# Nanobody variants against a 4Fe-4S Mo/W bis-MGD-type domain-containing protein from Eggerthellaceae

Target sequence (possibly a single domain of the protein): MASVRHFTCVSCPIGCELDVAVDDEGAVASVAGNTCKRGITYAIDEVTDPKRVLTSLVRVDGRTMPASVRSASAVPKALIPDCIEALRSVDIMPPVRIGDVVLANVCGTGVDVIATRNMD

Starting nanobody, numbered sequentially along the chain: QVQLQESGGGLVQAGGSLRLSCAASGRTLSDYTMGWFRQAPGKEREFVAAINWRNGNTKYVDSVKGRFTISRDNSKNTVYLEMNSLKPEDTAVYYCGATRSLYVGVVREDNYQYWGQGTQVTVSS

A model of the two together, with the target as the first chain:
């Protein structure tokens, strides 16, 4: 059974409202509502490989306060639970500086996880 | 660009000791974790030990705990693996790797971006 998904395209300032038909196999069958080719690319990416910036916390040795972290760029949404689980086992030592890579190539995504706060 | 060169391998009898060296060049390693891996014939490369350059934190695979010690020397830009009480099962090509990571639990081969060419360690019975 095919389904229709609705997105607001964020690829340009126009912000087209997209209707995306998705077939039973999960592939994009059609895209409507786009003004430019970027809307088509955006729709396919959102259906087949949606990505989000991950935010989380990691333990810091000797501290009660954890360090906040984020992915340096968006990671596949489907891998976020695995990435969060991988970060739960992380224990780093101070000092921590904003921008420090905490864990490179998290879950094989090619994306690094970086610190977003300083901790002495 | 980081370049890594291992040295110190050789033939040693069981119960013996070796010290491997990994000299690094190309850039400052202060943000890096350095790791040792090994690969026996027909097997995948497996984690041995890692050390974070900035804070000195270490991680070891269980089979080498108490026998191997990883350390670093900032003045020589070199990481060492002191291997004691060697067993025939330790026979492998040993590789040094580098990854930009504060966490030393980087035990997977694909966590590392830079590798040396390896040094052979052979432990005879």
């Amino acid at each position: 059974m095919a389904s229709v998904r609705h997105f607001t395209c964020v690829s340009c300032p126009i912000g087209c409202e997209l209707d995306v038909a998705v077939d039973d196999e999960g592939a994009v069958a059609s895209v409507a509502g786009n003004t430019c080719k970027r809307g088509i690319t955006y729709a396919i990416d959102e259906v087949t490989d949606p990505k989000r910036v991950l935010t989380s916390l990691v333990r810091v040795d000797g501290r009660t306060m954890p360090a906040s972290v984020r992915s340096a760029s968006a990671v596949p949404k489907a891998l976020i639970p695995d990435c969060i689980e991988a970060l739960r086992s992380v224990d780093i030592m101070p000092p921590v500086r904003i921008g420090d890579v905490v864990l490179a190539n998290v879950c094989g995504t090619g994306v690094d996880v970086i610190a977003t706060r300083n901790m002495d | 660009q980081v370049q890594l060169q291992e040295s110190g391998g050789g033939l040693v009898q069981a119960g013996g000791s070796l010290r491997l060296s990994c000299a690094a060049s190309g850039r400052t390693l202060s943000d890096y974790t350095m790791g040792w891996f090994r690969q026996a014939p027909g097997k995948e490369r497996e984690f041995v030990a890692a050390i974070n350059w900035r804070n000195g934190n270490t991680k070891y695979v269980d089979s080498v705990k108490g026998r191997f010690t990883i350390s670093r020397d900032n003045s020589k830009n070199t990481v060492y693996l002191e291997m004691n009480s060697l067993k025939p099962e330790d026979t492998a090509v040993y590789y040094c790797g580098a990854t930009r990571s504060l966490y030393v639990g980087v035990v997977r081969e694909d966590n590392y971006q830079y590798w040396g060419q390896g040094t052979q360690v052979t432990v005879s019975s």

All structures and binding effects described here were predicted by computation, and none was measured.

Variant 1. R54K and N111R were introduced into the starting design, which served as the first reference. Predicted affinity decreased sharply. R54 in CDR2 had hydrogen-bonded to the backbone of target P95 and formed a salt bridge with target D100, while N111 in CDR3 had only grazed target A104 and N105. The variant could not be placed reliably. Lysine keeps the charge but offers fewer hydrogen-bonding options than arginine, although N111R could also have been responsible. Neither substitution was kept.

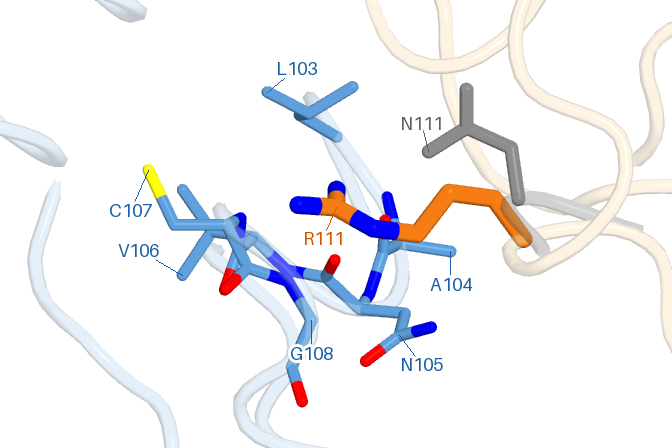
N111R overlaid on the reference pose near target L103, A104 and N105, with the old side chain gray, the new one orange and target residues blue. These views use one predicted model apiece and draw its polar contacts as dashes; the description keeps to bonds found in a majority of the models.

Variant 2. L102I was made in CDR3, and predicted binding was weaker. Leucine had rested against target I92 and made backbone hydrogen bonds with target V101 and V102. Isoleucine added side-chain contact with target D100 and V102, and binder Y103 reached target D91 and I92, but both binder residues lost their backbone bonds to target V102. Branching close to the backbone may have disturbed this pairing by more than the extra packing repaid. The reference was unchanged.

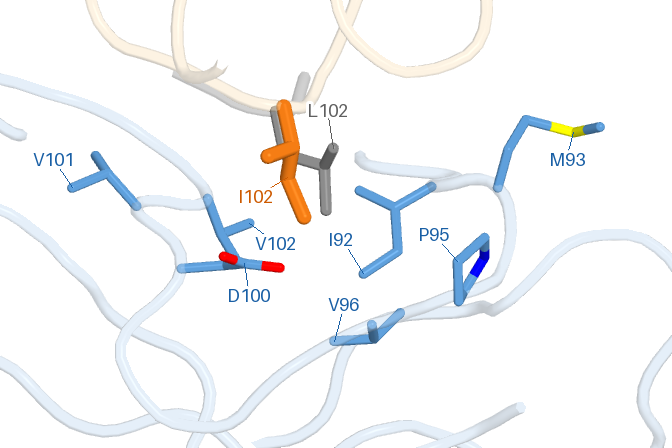
L102I with target I92, D100, V101 and V102.

Variant 3. N55I in CDR2 was combined with L102I. The predicted effect was positive. I55 lay against target M93, as asparagine had. I102 contacted target I92 and D100 and kept the backbone bond to target V101, while binder Y103 gained contact with target D91, I92 and L103. Backbone bonds to target V102 were again lost, as was one between binder D110 and target N105. Since L102I alone had been unfavorable, the gain pointed to N55I in this background, perhaps because a nonpolar side chain suited methionine better than an amide did. This variant became the reference.

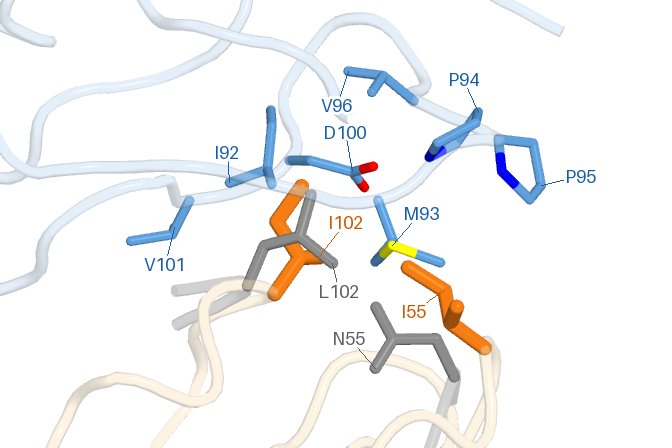
N55I and L102I with target I92, M93, D100 and V101.

Variant 4. With I55K in CDR2 and R100Y in CDR3, predicted binding was much weaker. In the reference, I55 touched target M93 and binder R100 formed a salt bridge with target D112. No dependable pose emerged. The pair put a charge where a nonpolar contact had been and removed the charge needed for that bridge, so either could have done the damage. Both were dropped.

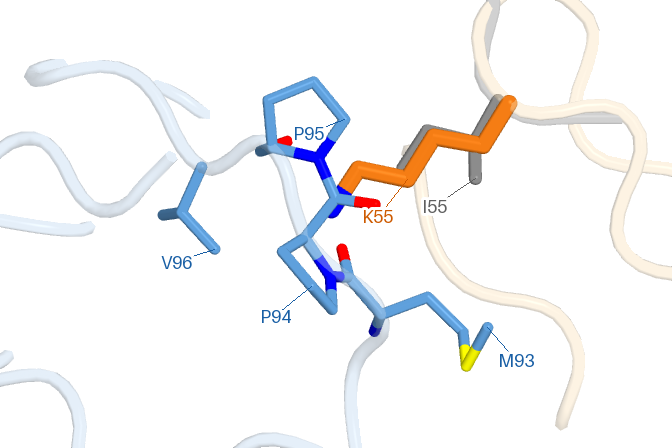
I55K overlaid on the reference pose near target M93, P94 and P95.

Variant 5. N57L, in CDR2, decreased predicted affinity. Asparagine and leucine both lay against target M93. Elsewhere, binder D110 regained its backbone hydrogen bond to target N105, and binder N111 bonded to the backbone of target A104. These contacts did not explain the decrease, but a nonpolar side chain beside methionine was evidently no guarantee of improvement. N57 stayed.

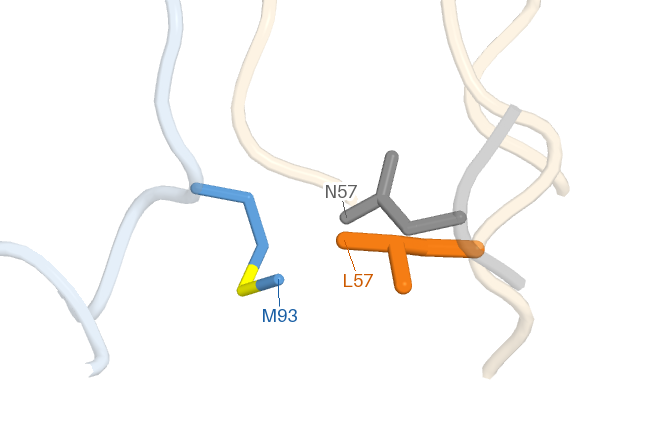
N57L beside target M93.

Variant 6. I102D was made in CDR3, with a strongly negative predicted effect. Isoleucine had fitted against target I92 and D100 while its backbone paired with target V101. With aspartate, the binding mode was unresolved. A carboxylate was probably a poor match both for the nonpolar I92 and for the negatively charged D100. The reference stood.

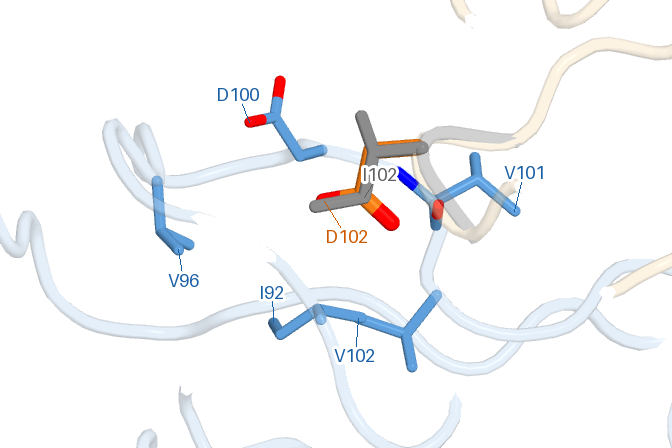
I102D overlaid on the reference pose near target I92, D100 and V101.

Variant 7. I102R and V107E were tested together in CDR3. Predicted affinity fell steeply. Arginine replaced the side chain lying against target I92 and D100, whereas binder V107 had made no consistent target contact. The complex could not be modelled with confidence. Although arginine might in principle pair with target D100, the result fitted a preference for a nonpolar residue at binder position 102. V107E could have contributed by altering the loop, and neither was retained.

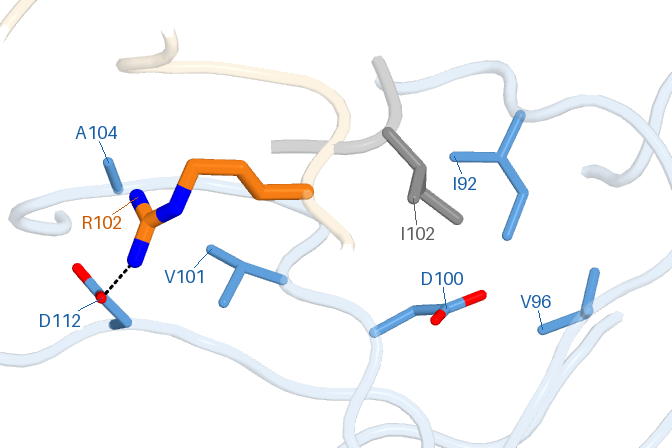
I102R with target I92, V96, D100 and V101.

Variant 8. N57V, in CDR2, made predicted binding much weaker. Valine still touched target M93, and no other contact changed, so the contacts left the loss unexplained. With leucine also unfavorable, asparagine's polarity or backbone preferences may have mattered to the shape of the loop. N57 was kept.

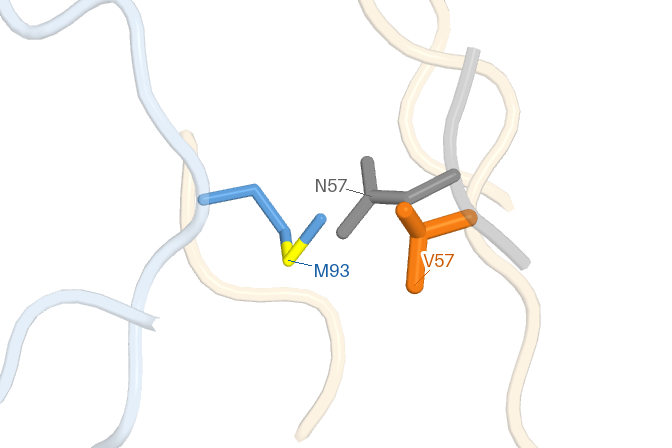
N57V beside target M93.

Variant 9. T99V and Y103L were paired in CDR3, and the predicted effect was strongly negative. Binder T99 had only brushed target A104. Binder Y103 had hydrogen-bonded to the backbone of target S89, a helix residue, and spread across target V90, D91, I92 and L103. The variant had no reliable placement. Leucine lacks tyrosine's hydroxyl and broad ring, making Y103L the likelier cause, though it was not tested alone. Both were discarded.

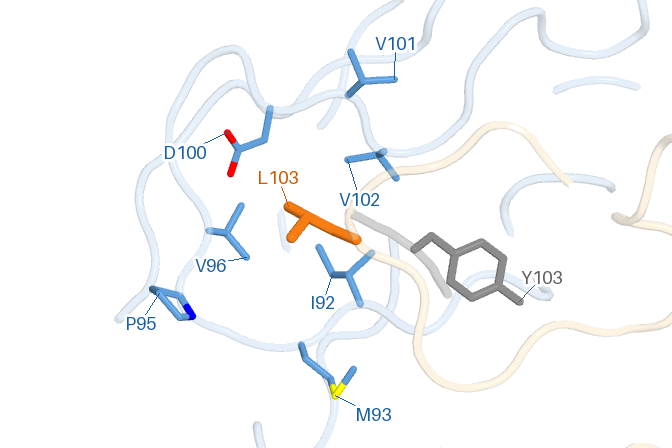
Y103L with target I92, M93, P95 and V96.

Variant 10. R54E, in CDR2, brought a large decrease in predicted affinity. Arginine had bonded to the backbone of target P95, bridged to target D100 and lain against target R97 despite their shared charge. No credible pose was found for glutamate. It might have complemented R97, but it could neither donate the hydrogen bond nor pair with D100, and those interactions apparently mattered more. R54 remained.

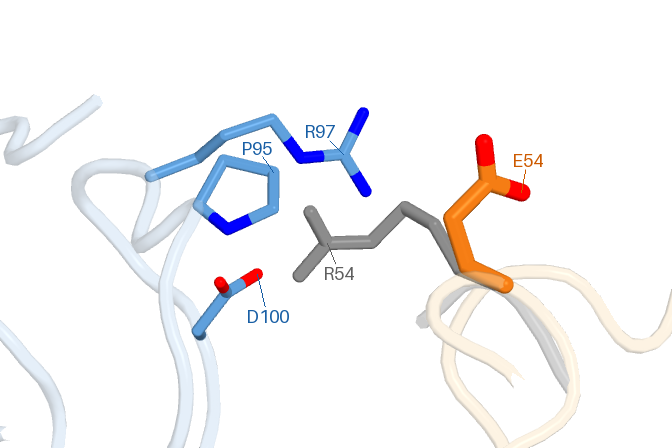
R54E overlaid on the reference pose near target P95, R97 and D100.

Variant 11. V106L was made in CDR3, and predicted binding was stronger. Valine had made no lasting target contact, while the longer leucine just reached target L103. Binder D31 in CDR1 no longer sat close to the like-charged target D100, but binder I55 lost contact with target M93, and binder Y103 with target L103. A small nonpolar contact and reduced repulsion may have helped, although these mixed changes did not fully explain the gain. This variant became the reference, carrying N55I, L102I and V106L.

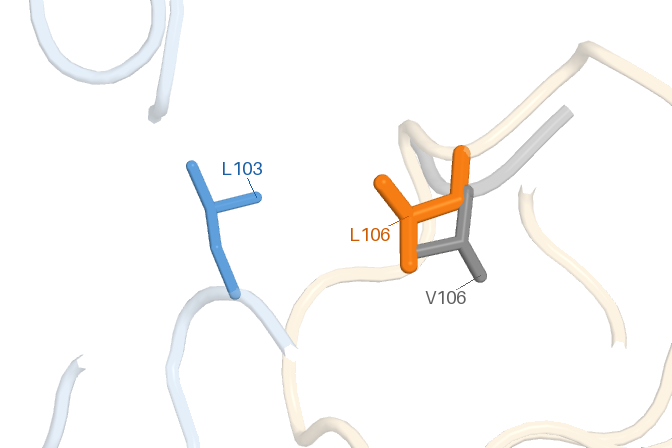
V106L beside target L103.

Variant 12. R54K in CDR2 was combined with I102R in CDR3. Predicted affinity dropped markedly. R54 had engaged target P95, R97 and D100, and I102 had engaged target I92, D100 and V101. The variant's position on the target was uncertain. Extra positive charge near the target aspartate apparently could not substitute for the fit of the original side chains. Each substitution had appeared in an earlier unfavorable pair, but their separate costs remained unknown. The reference was retained.

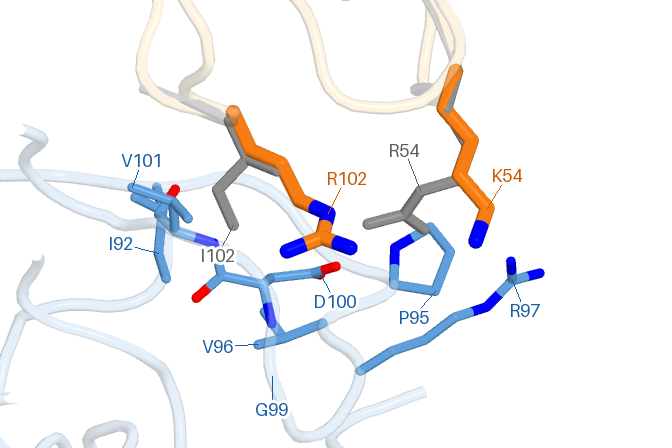
R54K and I102R overlaid on the reference pose near target I92, P95, R97 and D100.

Variant 13. For S101D, in CDR3, the predicted effect was large and negative. Serine had hydrogen-bonded to the backbone of target V102, and no trustworthy pose was obtained with aspartate. The larger, charged side chain cannot donate a hydrogen bond as a hydroxyl can, and was probably hard to accommodate so close to the target backbone. S101 was kept.

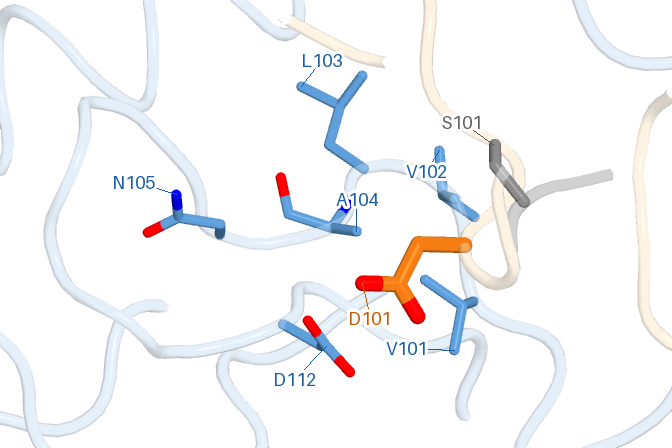
S101D overlaid on the reference pose near target V101, V102 and L103.

Variant 14. N52W and R54K were introduced together in CDR2. Predicted binding was far weaker. N52 had made no regular target contact, whereas R54 had linked the loop to target P95, R97 and D100. No well-defined complex resulted. Every variant containing R54K had fared poorly, which suggested a need for arginine's guanidinium group, but bulky tryptophan could also have distorted the loop. Neither was carried forward.

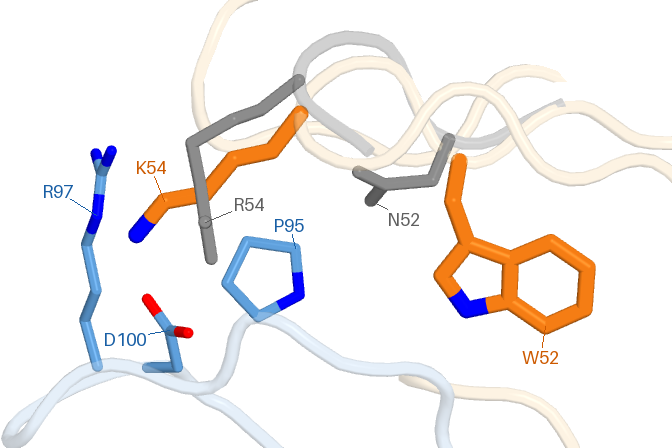
N52W and R54K overlaid on the reference pose near target P95, R97 and D100.

Variant 15. I102G and L106I, both in CDR3, greatly decreased predicted affinity. I102 had nestled against target I92 and D100 and paired with the backbone of target V101, while L106 had lightly touched target L103. The variant could not be positioned with confidence. Glycine removed the side chain and probably loosened the loop, a more drastic change than exchanging leucine for its isomer, though the effects were not separated. The reference did not change.

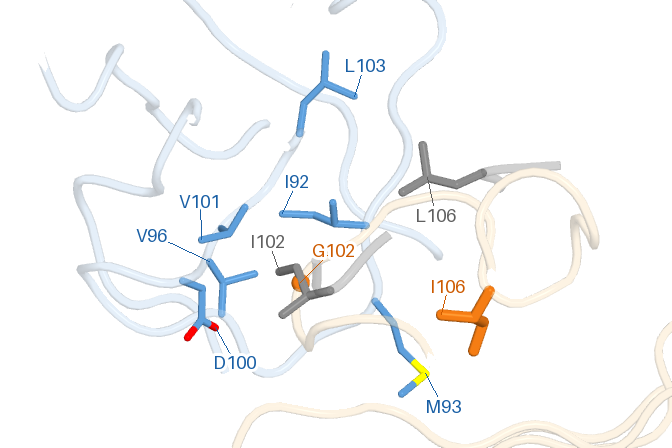
I102G and L106I overlaid on the reference pose near target I92, D100, V101 and L103.

The best design was variant 11, with N55I, L102I and V106L. Its predicted binding was much stronger than that of the starting nanobody, and its modelled interface was moderately confident.

Final sequence: QVQLQESGGGLVQAGGSLRLSCAASGRTLSDYTMGWFRQAPGKEREFVAAINWRIGNTKYVDSVKGRFTISRDNSKNTVYLEMNSLKPEDTAVYYCGATRSIYVGLVREDNYQYWGQGTQVTVSS

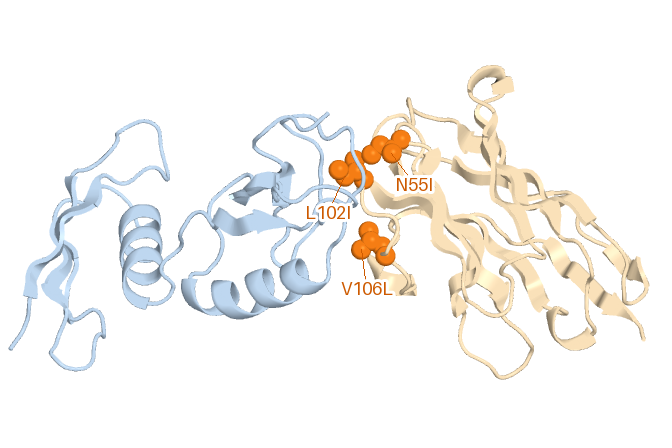
The final complex, with the target pale blue, the binder pale orange and side chains that differ from the start shown as orange spheres.

The predictions favored a binder that met the target's loop surface from both CDR2 and CDR3. In CDR2, they favored arginine at 54 to engage the backbone of target P95 and the charge of target D100, and asparagine at 57 beside target M93. In CDR3, they favored a small hydrogen-bond donor, serine, at 101 against the backbone of target V102, and an aliphatic residue at 102 against target I92, with its backbone paired to target V101. Binder Y103 covered target V90 to I92 and bonded to target S89, while binder R100 bridged to target D112, although both were only ever replaced alongside another residue.

The predicted gains came from modest nonpolar changes at the margins: isoleucine at binder position 55, in company with I102, and leucine at 106. The predictions argued against acidic residues at binder positions 54, 101 and 102, and against leucine or valine at 57. On the weaker evidence of paired substitutions, they also disfavored lysine at 54 or 55, arginine or glycine at 102, and giving up R100 or Y103.